Editing a nanobody against the bacterial toxin YafQ

The starting design is a 114-residue nanobody that sits against two helices and a neighbouring strand of YafQ, a bacterial mRNA interferase. Every structure and every effect on binding here is computed, not measured.

The target: MTSKKTAKDKRAVLPRSSDYTKEFLADWQRLSRSGRYDMGKLKQVMMLIIANDEPLGAEWVDHALSGNQWKNCRELHVGGNFLLIYRIEPLSKFEMVVFVRTGTHSELFK

The starting nanobody: DVQLQESGGGLVQAGGSLRLSCAASGSVSDILEMGWWRQAPGKEREFVARIILSEITQLADSVKGRFTISIDSAENTLALQMNRLKPEDTAVYYCFAIYSGNYWGQGTQVTVSS

Computed backbone of the complex, before any changes:
Amino acid sequence: MTSKKTAKDKRAVLPRSSDYTKEFLADWQRLSRSGRYDMGKLKQVMMLIIANDEPLGAEWVDHALSGNQWKNCRELHVGGNFLLIYRIEPLSKFEMVVFVRTGTHSELFK
Amino acid sequence: DVQLQESGGGLVQAGGSLRLSCAASGSVSDILEMGWWRQAPGKEREFVARIILSEITQLADSVKGRFTISIDSAENTLALQMNRLKPEDTAVYYCFAIYSGNYWGQGTQVTVSS
Repeated sequence: MTSKKTAKDKRAVLPRSSDYTKEFLADWQRLSRSGRYDMGKLKQVMMLIIANDEPLGAEWVDHALSGNQWKNCRELHVGGNFLLIYRIEPLSKFEMVVFVRTGTHSELFK
Repeated sequence: DVQLQESGGGLVQAGGSLRLSCAASGSVSDILEMGWWRQAPGKEREFVARIILSEITQLADSVKGRFTISIDSAENTLALQMNRLKPEDTAVYYCFAIYSGNYWGQGTQVTVSS
């Protein structure tokens, strides 16, 4: 695997610690048992967020959510109407990613 | 649900090696994380190592360079290879997994004699 550590690297940020809401774990189980969702692609983008080597590519359509219930949350598109909602929380030495929800738009925004 | 069964603990002389195993059963196809924590007598449980999404490994500073964590996805078995063991590594080692919730094994004793 090719390293991204080159002479052009800025001061590299630290990888994030990860955590999960109870709602995310329930979503995860539901989607996993369904078999209808590309869980591989969901895992791929989660790994990118945890690694924190570079900003997410535009293909993920990552953006901030508005509204008090989504404070500090971001949403991205795994594909089609399949979404991942997460938030970034500061910790003393690094950041924590909290995976908040995943599922279809209608499941998450009733 | 996920059930976890540890094995491989025991008594070993300082400088020796042990390999712990943790077999996961039940609904295991998309486990988010698996790993190891340990608890020495009179101390709080502490993180040792984990694998996130079957790809990202993290180890506690105290075991880096000595311990290796790996997963055999065909058998859903997590392994912890522990080399150059020290008396300070003496503890009960617990396997853990994250899927629909947090799951813990019963623990396996590792004792490192001087």

Numbering runs sequentially along each chain, with no antibody scheme, and edits always refer to the binder. In CDR1, Asp30 reaches the target's Trp28, Ser32 and Lys43, Leu32 nestles against its Tyr20, Phe24 and Trp28, and Glu33 hydrogen-bonds to its Ser18 and Tyr20. In CDR2, Leu53, Glu55 and Ile56 cover the target helix running through Lys43, Met46, Met47 and Ile50. In CDR3, Ile98, Tyr99 and Ser100 lie across the target's Tyr20, Leu25, Trp28 and Gln29. Each mutant is made from, and compared with, the best design so far, which we call the parent.

The first mutant is Asp30Tyr + Ile98Trp, and its predicted interaction with the target suffers badly. In the parent, Asp30 forms a salt bridge with the target's Lys43 and hydrogen-bonds to its Trp28 and Ser32, while Ile98 rests on its Tyr20 and Leu25. The mutant has no reliable placement. Lost charge or added bulk could be responsible, but the edits cannot be separated.

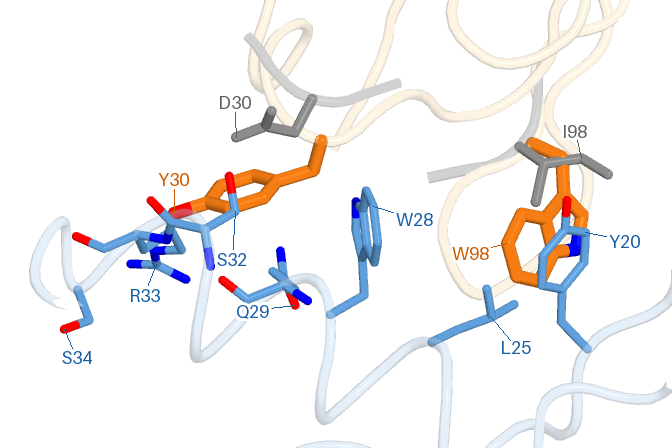
Asp30Tyr + Ile98Trp laid onto the parent's pose near the target's Tyr20, Leu25 and Trp28, with old side chains gray, new ones orange and target residues blue. Each close-up shows one of several predicted models, with close polar atoms joined by dashes; the description keeps to bonds found in a majority of the models.

Leu32Tyr is flagged as probably far looser than the parent in the prediction. This CDR1 leucine sits among the rings of the target's Tyr20, Phe24 and Trp28, and with tyrosine there the complex finds no convincing arrangement. An aromatic site might seem to invite another ring, but this one may lack room for a rigid side chain with a polar tip.

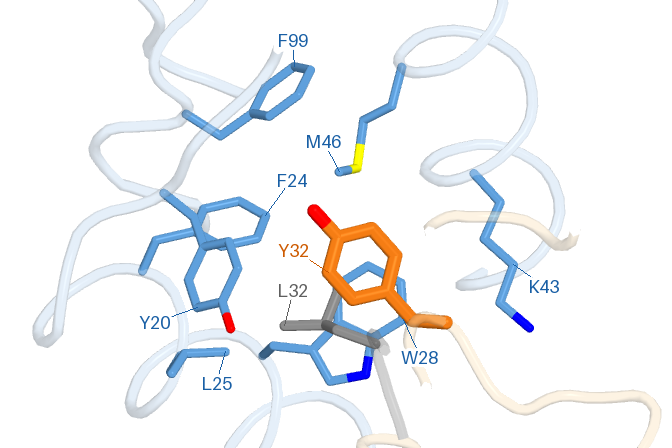
Leu32Tyr beside the target's Tyr20, Phe24 and Trp28.

For Leu53Tyr + Ile56Lys, the predicted affinity declines. Tyr53 keeps the leucine's contacts with the target's Lys43, Met46 and Met47, reaches its Ile50 and hydrogen-bonds to its Tyr20. Lys56, however, makes no lasting contact where isoleucine covered the target's Met47 and Ile50. A charged side chain seems a poor match for that greasy patch, though either CDR2 edit could carry the cost.

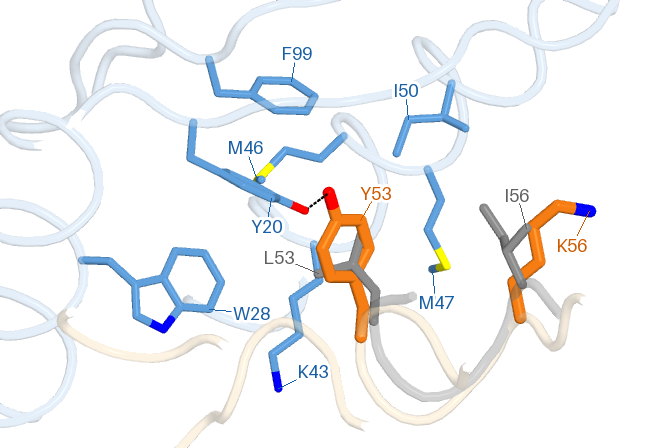
Leu53Tyr + Ile56Lys by the target's Met46, Met47 and Ile50.

Modelled binding by Leu32Ile + Arg50Leu trails far behind the parent's. Leu32 is set into the target's aromatic cluster, whereas Arg50, in CDR2, only grazes its Ser17 and Ser18. With no trustworthy structure for the mutant, we cannot tell whether the problem is isoleucine's branch close to the backbone or the loss of a charged residue at the rim.

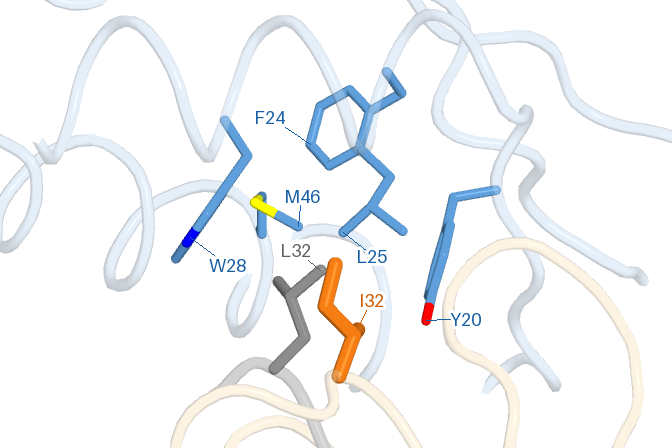
Leu32Ile with the target's Tyr20, Phe24 and Trp28.

The expected consequence of Glu33Ser + Glu55Arg is greatly weakened binding. Ser33 still hydrogen-bonds to the target's Tyr20 but no longer reaches its Ser18, and Arg55 only brushes the target's Met47, which glutamate lay against. The whole nanobody shifts. Its Arg50 and Ile52 pick up the target's Tyr20, but Asp30 loses its salt bridge, and both Asp30 and Tyr99 stop leaning on the target's Trp28. The new contacts apparently do not make up for the old.

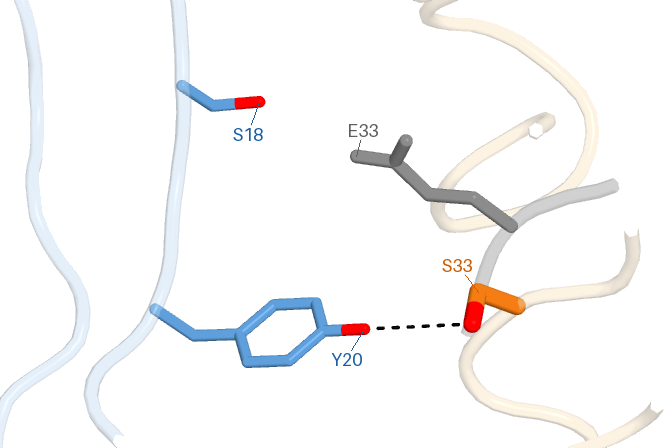
Glu33Ser with the target's Ser18 and Tyr20.

After Leu32Thr, the binder is predicted to hold the target much more loosely than the parent does. No dependable structure emerges. Threonine is smaller and more polar than leucine, so it may leave the space among the target's Tyr20, Phe24 and Trp28 underfilled. Both a larger and a smaller residue have now fared poorly on their own here, which suggests a close fit.

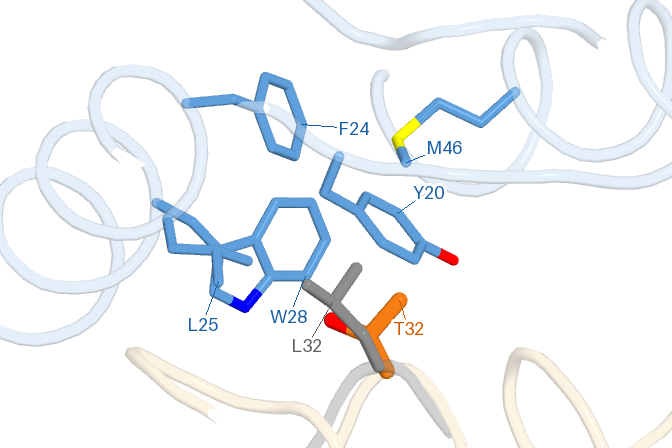
Leu32Thr laid onto the parent's pose, with the target's Tyr20, Phe24 and Trp28.

With Arg50Lys + Tyr99Ile, the computed interaction benefits, and this mutant becomes the parent. Lys50 keeps the positive charge and just skims the target's Ser18. Ile99 gives up tyrosine's contacts with the target's Trp28 and Gln29 for a faint touch on its Leu25. Meanwhile the binder's Leu53 trades the target's Lys43 for its Trp28. These contacts do not explain the gain, and neither edit can claim it alone.

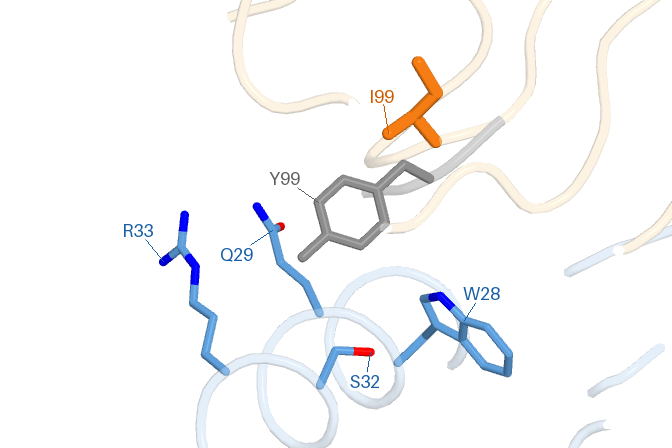
Tyr99Ile near the target's Trp28 and Gln29.

Leu53Arg + Ile56Met comes out of the prediction as probably much looser than the parent. The original CDR2 pair covers the target's Trp28, Met46, Met47 and Ile50, and the mutant cannot be placed with confidence. Arginine would bring a charge onto a largely nonpolar surface close to the target's Lys43. That is a plausible cause, although the more flexible methionine may contribute.

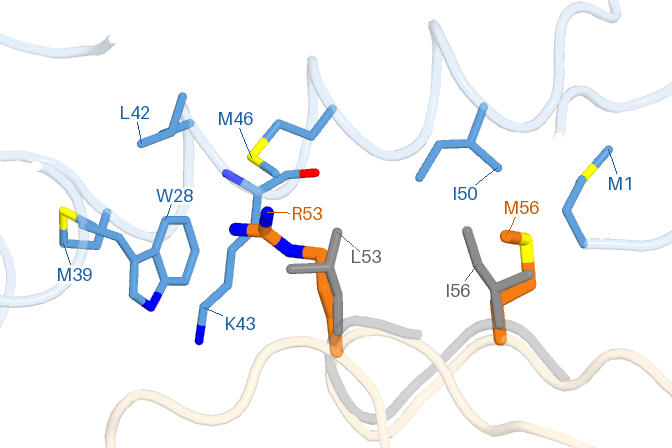
Leu53Arg + Ile56Met laid onto the parent's pose, near the target's Trp28, Lys43, Met46 and Ile50.

For Glu55Asp + Ile98Val, the expected affinity drops steeply. Each edit removes just one carbon. Asp55 still meets the target's Met47, but Val98 keeps only its Tyr20 and falls short of its Leu25. The binder's Asp30 also loses its hydrogen bond to the target's Ser32. Reach may matter at position 98, though such modest changes only partly account for so large a drop.

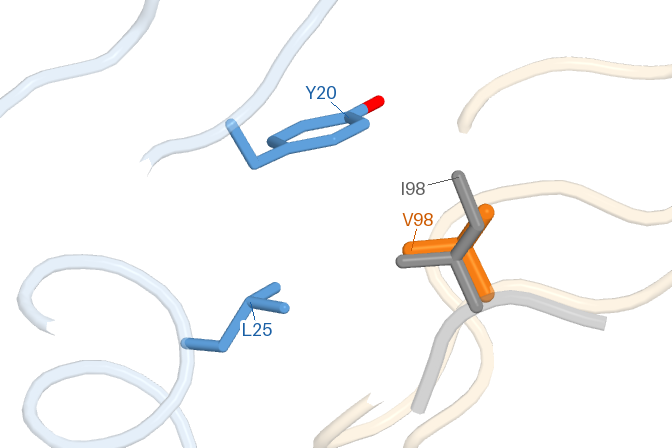
Ile98Val with the target's Tyr20 and Leu25.

Predicted binding by Ile99Tyr + Asn102Arg surpasses the parent's, so both edits are carried forward. The restored Tyr99 again lies against the target's Trp28 and Gln29. Further along CDR3, Asn102 had no steady partner, but Arg102 forms a salt bridge with the target's Asp19 and hydrogen-bonds to the backbone of its Tyr20. The binder's Lys50 also bonds to the target's Ser18, and Leu53 regains the target's Lys43. A long, positive side chain seems well suited to this acidic spot on the strand, though the returning tyrosine may share the credit.

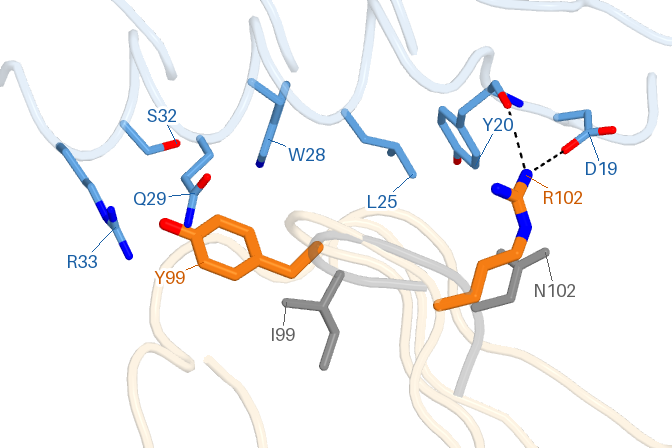
Ile99Tyr + Asn102Arg with the target's Asp19, Tyr20, Trp28 and Gln29.

The modelled consequence of Ile31Phe is strengthened binding, making this mutant the new parent. Neither residue has a steady contact with the target, so the effect is presumably indirect, perhaps through the shape of CDR1. The binder's Ser29 gains a backbone hydrogen bond to the target's Lys43. Asp30 loses its salt bridge to that lysine and its packing against the target's Trp28, and Lys50 lets go of the target's Ser18. The contacts alone do not show why this trade is favorable.

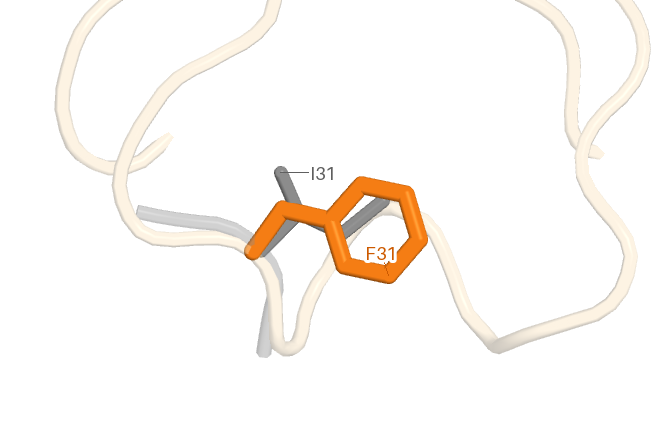
Ile31Phe, with no target residue close enough to be drawn.

After Ser100Gly, the binder is expected to grip the target more loosely than the parent does. Serine, in CDR3, rests against the target's Gln29, while glycine only grazes that residue and the target's Leu25. Removing the side chain costs a little contact and may also make the loop floppier.

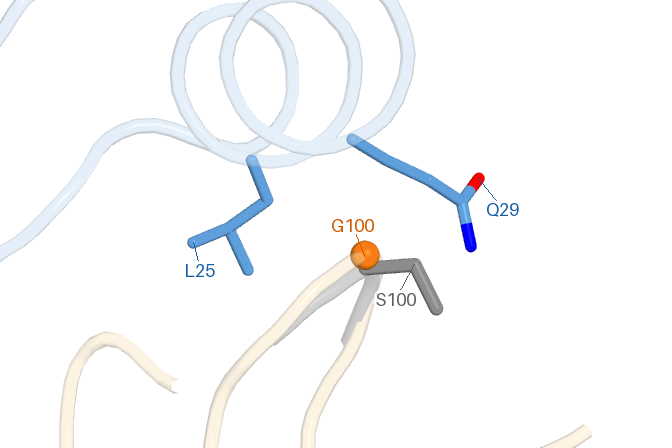
Ser100Gly by the target's Leu25 and Gln29.

With Leu32Ile + Glu33Phe, the predicted interaction suffers. Ile32 touches the same target residues as leucine, namely Tyr20, Phe24 and Trp28. Phe33 cannot make glutamate's hydrogen bonds to the target's Ser18 and Tyr20, and hardly meets the tyrosine at all. The visible loss is at position 33, but that does not establish isoleucine as harmless.

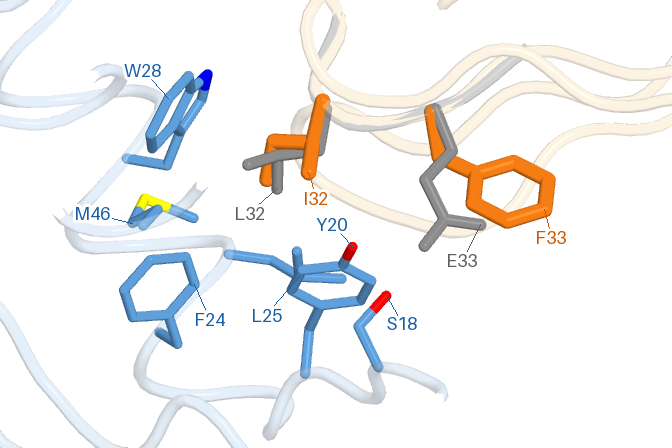
Leu32Ile + Glu33Phe with the target's Ser18, Tyr20, Phe24 and Trp28.

The prediction flags Leu32Phe + Tyr99Phe as probably far looser than the parent. Phe32 spreads beyond leucine's partners to the target's Leu25 and Met46, while Phe99 keeps the target's Gln29 but loses its Trp28. New contacts appear at the binder's Ile52, Leu53 and Gln58. CDR1, however, loses the backbone hydrogen bonds of Ser29 and Asp30, along with Glu33's bond to the target's Ser18. The loop appears to be unseated.

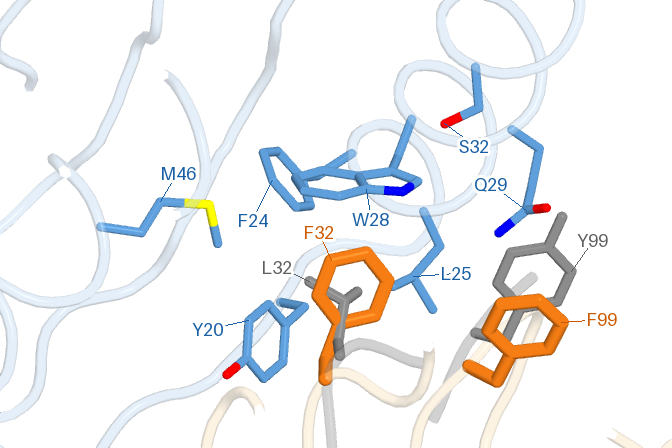
Leu32Phe + Tyr99Phe with the target's Tyr20, Phe24, Trp28 and Gln29.

For Glu33Ser on its own, the computed affinity declines. Serine makes no lasting contact where glutamate lay against the target's Tyr20 and hydrogen-bonded to it and to Ser18. The binder's Leu53 also slips off the target's Lys43. With short serine and nonpolar phenylalanine both missing these bonds, the position seems to need length as well as a polar end.

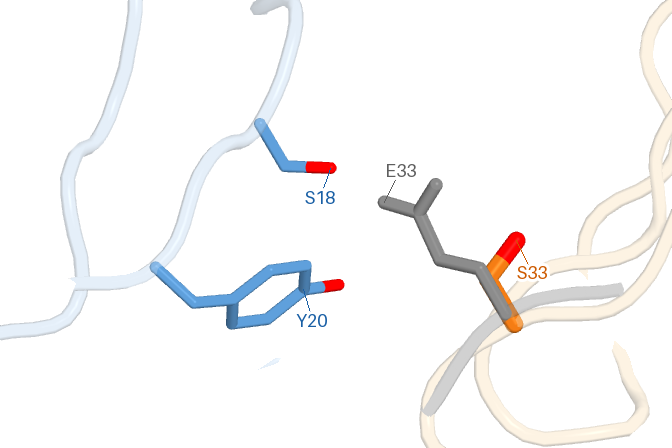
Glu33Ser beside the target's Ser18 and Tyr20.

Modelled binding by Leu53Phe + Tyr99Pro falls far short of the parent's. Phe53 keeps leucine's target partners, Trp28, Lys43, Met46 and Met47, but Pro99 leaves the target's Gln29 and scarcely reaches its Trp28. The binder's Lys50 and Ile52 gain contacts, while Ser29 and Asp30 lose their backbone hydrogen bonds and Leu32 parts from the target's Phe24. Either a bulkier CDR2 or a kinked CDR3 could be displacing CDR1.

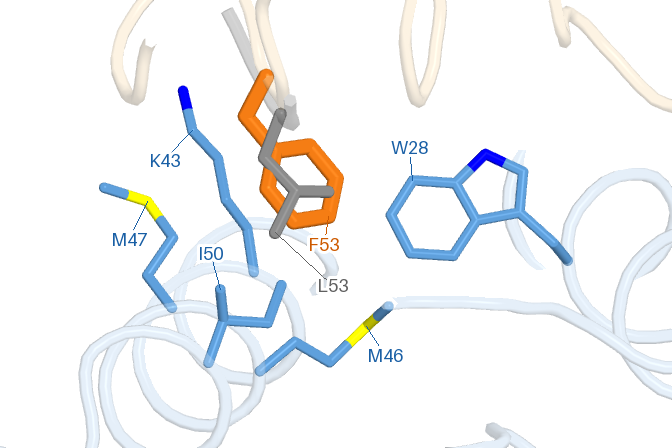
Leu53Phe among the target's Trp28, Lys43, Met46 and Met47.

The predicted consequence of Leu32Phe alone is much weaker binding, so this edit needs no help from Tyr99Phe to do damage. The ring again adds the target's Leu25 and Met46 to leucine's contacts. Yet the binder's Asp30 loses its backbone bond to the target's Trp28, and Glu33 loses its bonds to the target's Ser18 and Tyr20. The larger side chain probably pushes its neighbours out of position, a reminder that touching more residues need not mean fitting better.

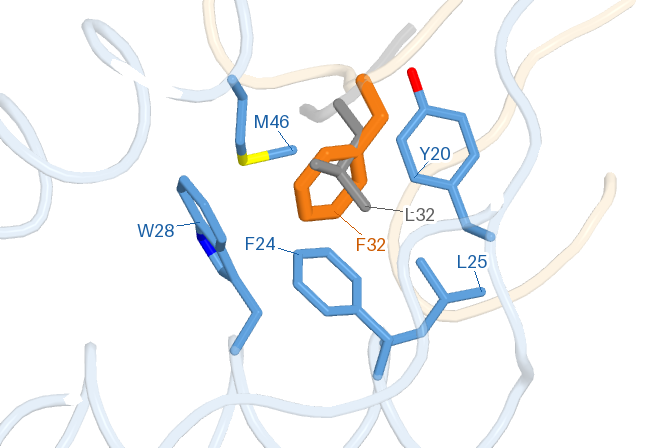
Leu32Phe among the target's Tyr20, Phe24, Leu25, Trp28 and Met46.

After Leu32Tyr + Ile56Val, the binder is predicted to hold on far more loosely than the parent does. Tyr32 stays in the aromatic cluster, extends to the target's Met46 and Phe99, and hydrogen-bonds to its Ser18. The binder's Glu33 loses its hold on the target's Ser18 and Tyr20, as though the ring had crowded it out. Val56 keeps the target's Met47 but is apparently too short for its Ile50.

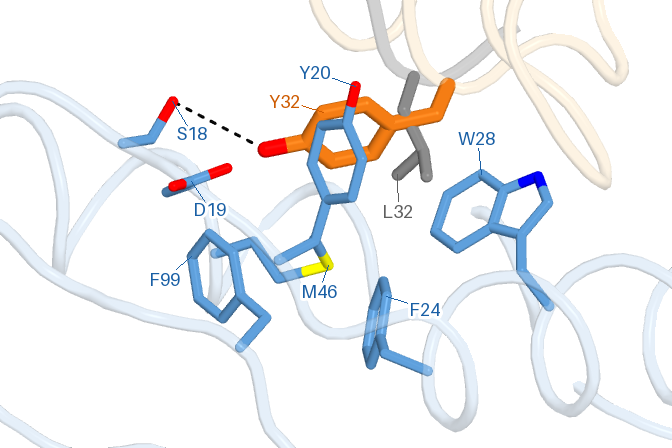
Leu32Tyr with the target's Ser18, Tyr20, Phe24, Trp28 and Phe99.

With Leu53Tyr + Ser100Glu, the computed interaction suffers heavily. Tyr53 hydrogen-bonds to the target's Tyr20 and reaches its Ile50, but leaves its Trp28 and Lys43. Glu100 meets the target's Gln29 just as serine did. The binder's Ile56 loses the target's Ile50, and the backbone bonds of Ser29 and Asp30 disappear. Those bonds also went in the Leu53Phe mutant, hinting that a ring here disturbs CDR1, though neither edit was tried alone.

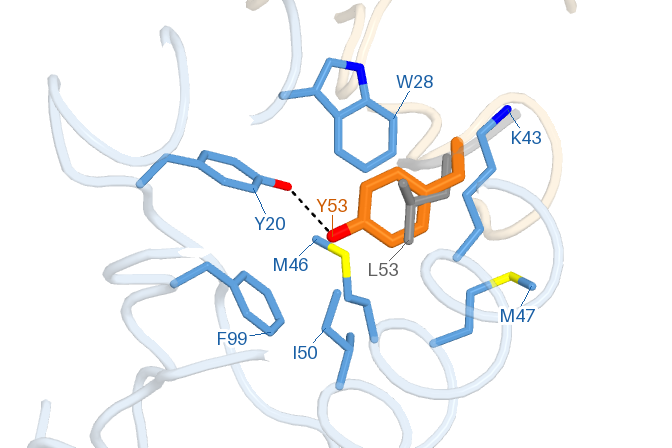
Leu53Tyr near the target's Tyr20, Met46, Met47 and Ile50.

The best design overall carries Ile31Phe + Arg50Lys + Asn102Arg, with position 99 back at its original tyrosine. It has a confidently modelled interface and is predicted to bind far better than the start.

Its sequence: DVQLQESGGGLVQAGGSLRLSCAASGSVSDFLEMGWWRQAPGKEREFVAKIILSEITQLADSVKGRFTISIDSAENTLALQMNRLKPEDTAVYYCFAIYSGRYWGQGTQVTVSS

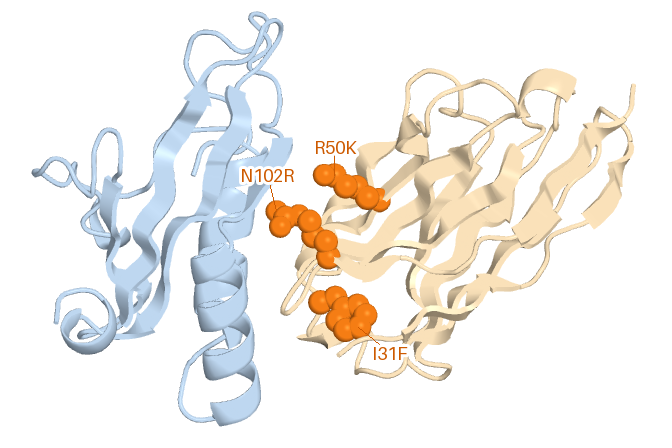
The final complex, with the target pale blue, the binder pale orange and side chains that differ from the start shown as orange spheres.

Against this face of YafQ, the predictions favor a snug core of medium-sized nonpolar side chains. The clearest case is the binder's Leu32, set among the target's Tyr20, Phe24 and Trp28, where phenylalanine, tyrosine and threonine each fare much worse. With evidence only from paired edits, they also favor Leu53 and Ile56 over the target's Met46, Met47 and Ile50, and Ile98 spanning its Tyr20 and Leu25.

Around that core, the predictions favor polar groups with enough reach: Glu33 for the target's Ser18 and Tyr20, and probably Arg102 for its Asp19. Ser100 is preferred to glycine beside the target's Gln29. Tyr99 covers the target's Trp28 and Gln29, although one improved mutant does without it. Phe31 helps with no steady contact of its own, in a CDR1 where Ser29 and Asp30 make backbone hydrogen bonds to the target's Lys43 and Trp28.

The predictions argue against rings at position 32 and shortening Glu33, and more tentatively against rings at 53, positive charge on the nonpolar CDR2 patch and trimming Ile56 or Ile98. Above all, they disfavor extra bulk that wins new contacts at the expense of CDR1's hydrogen bonds.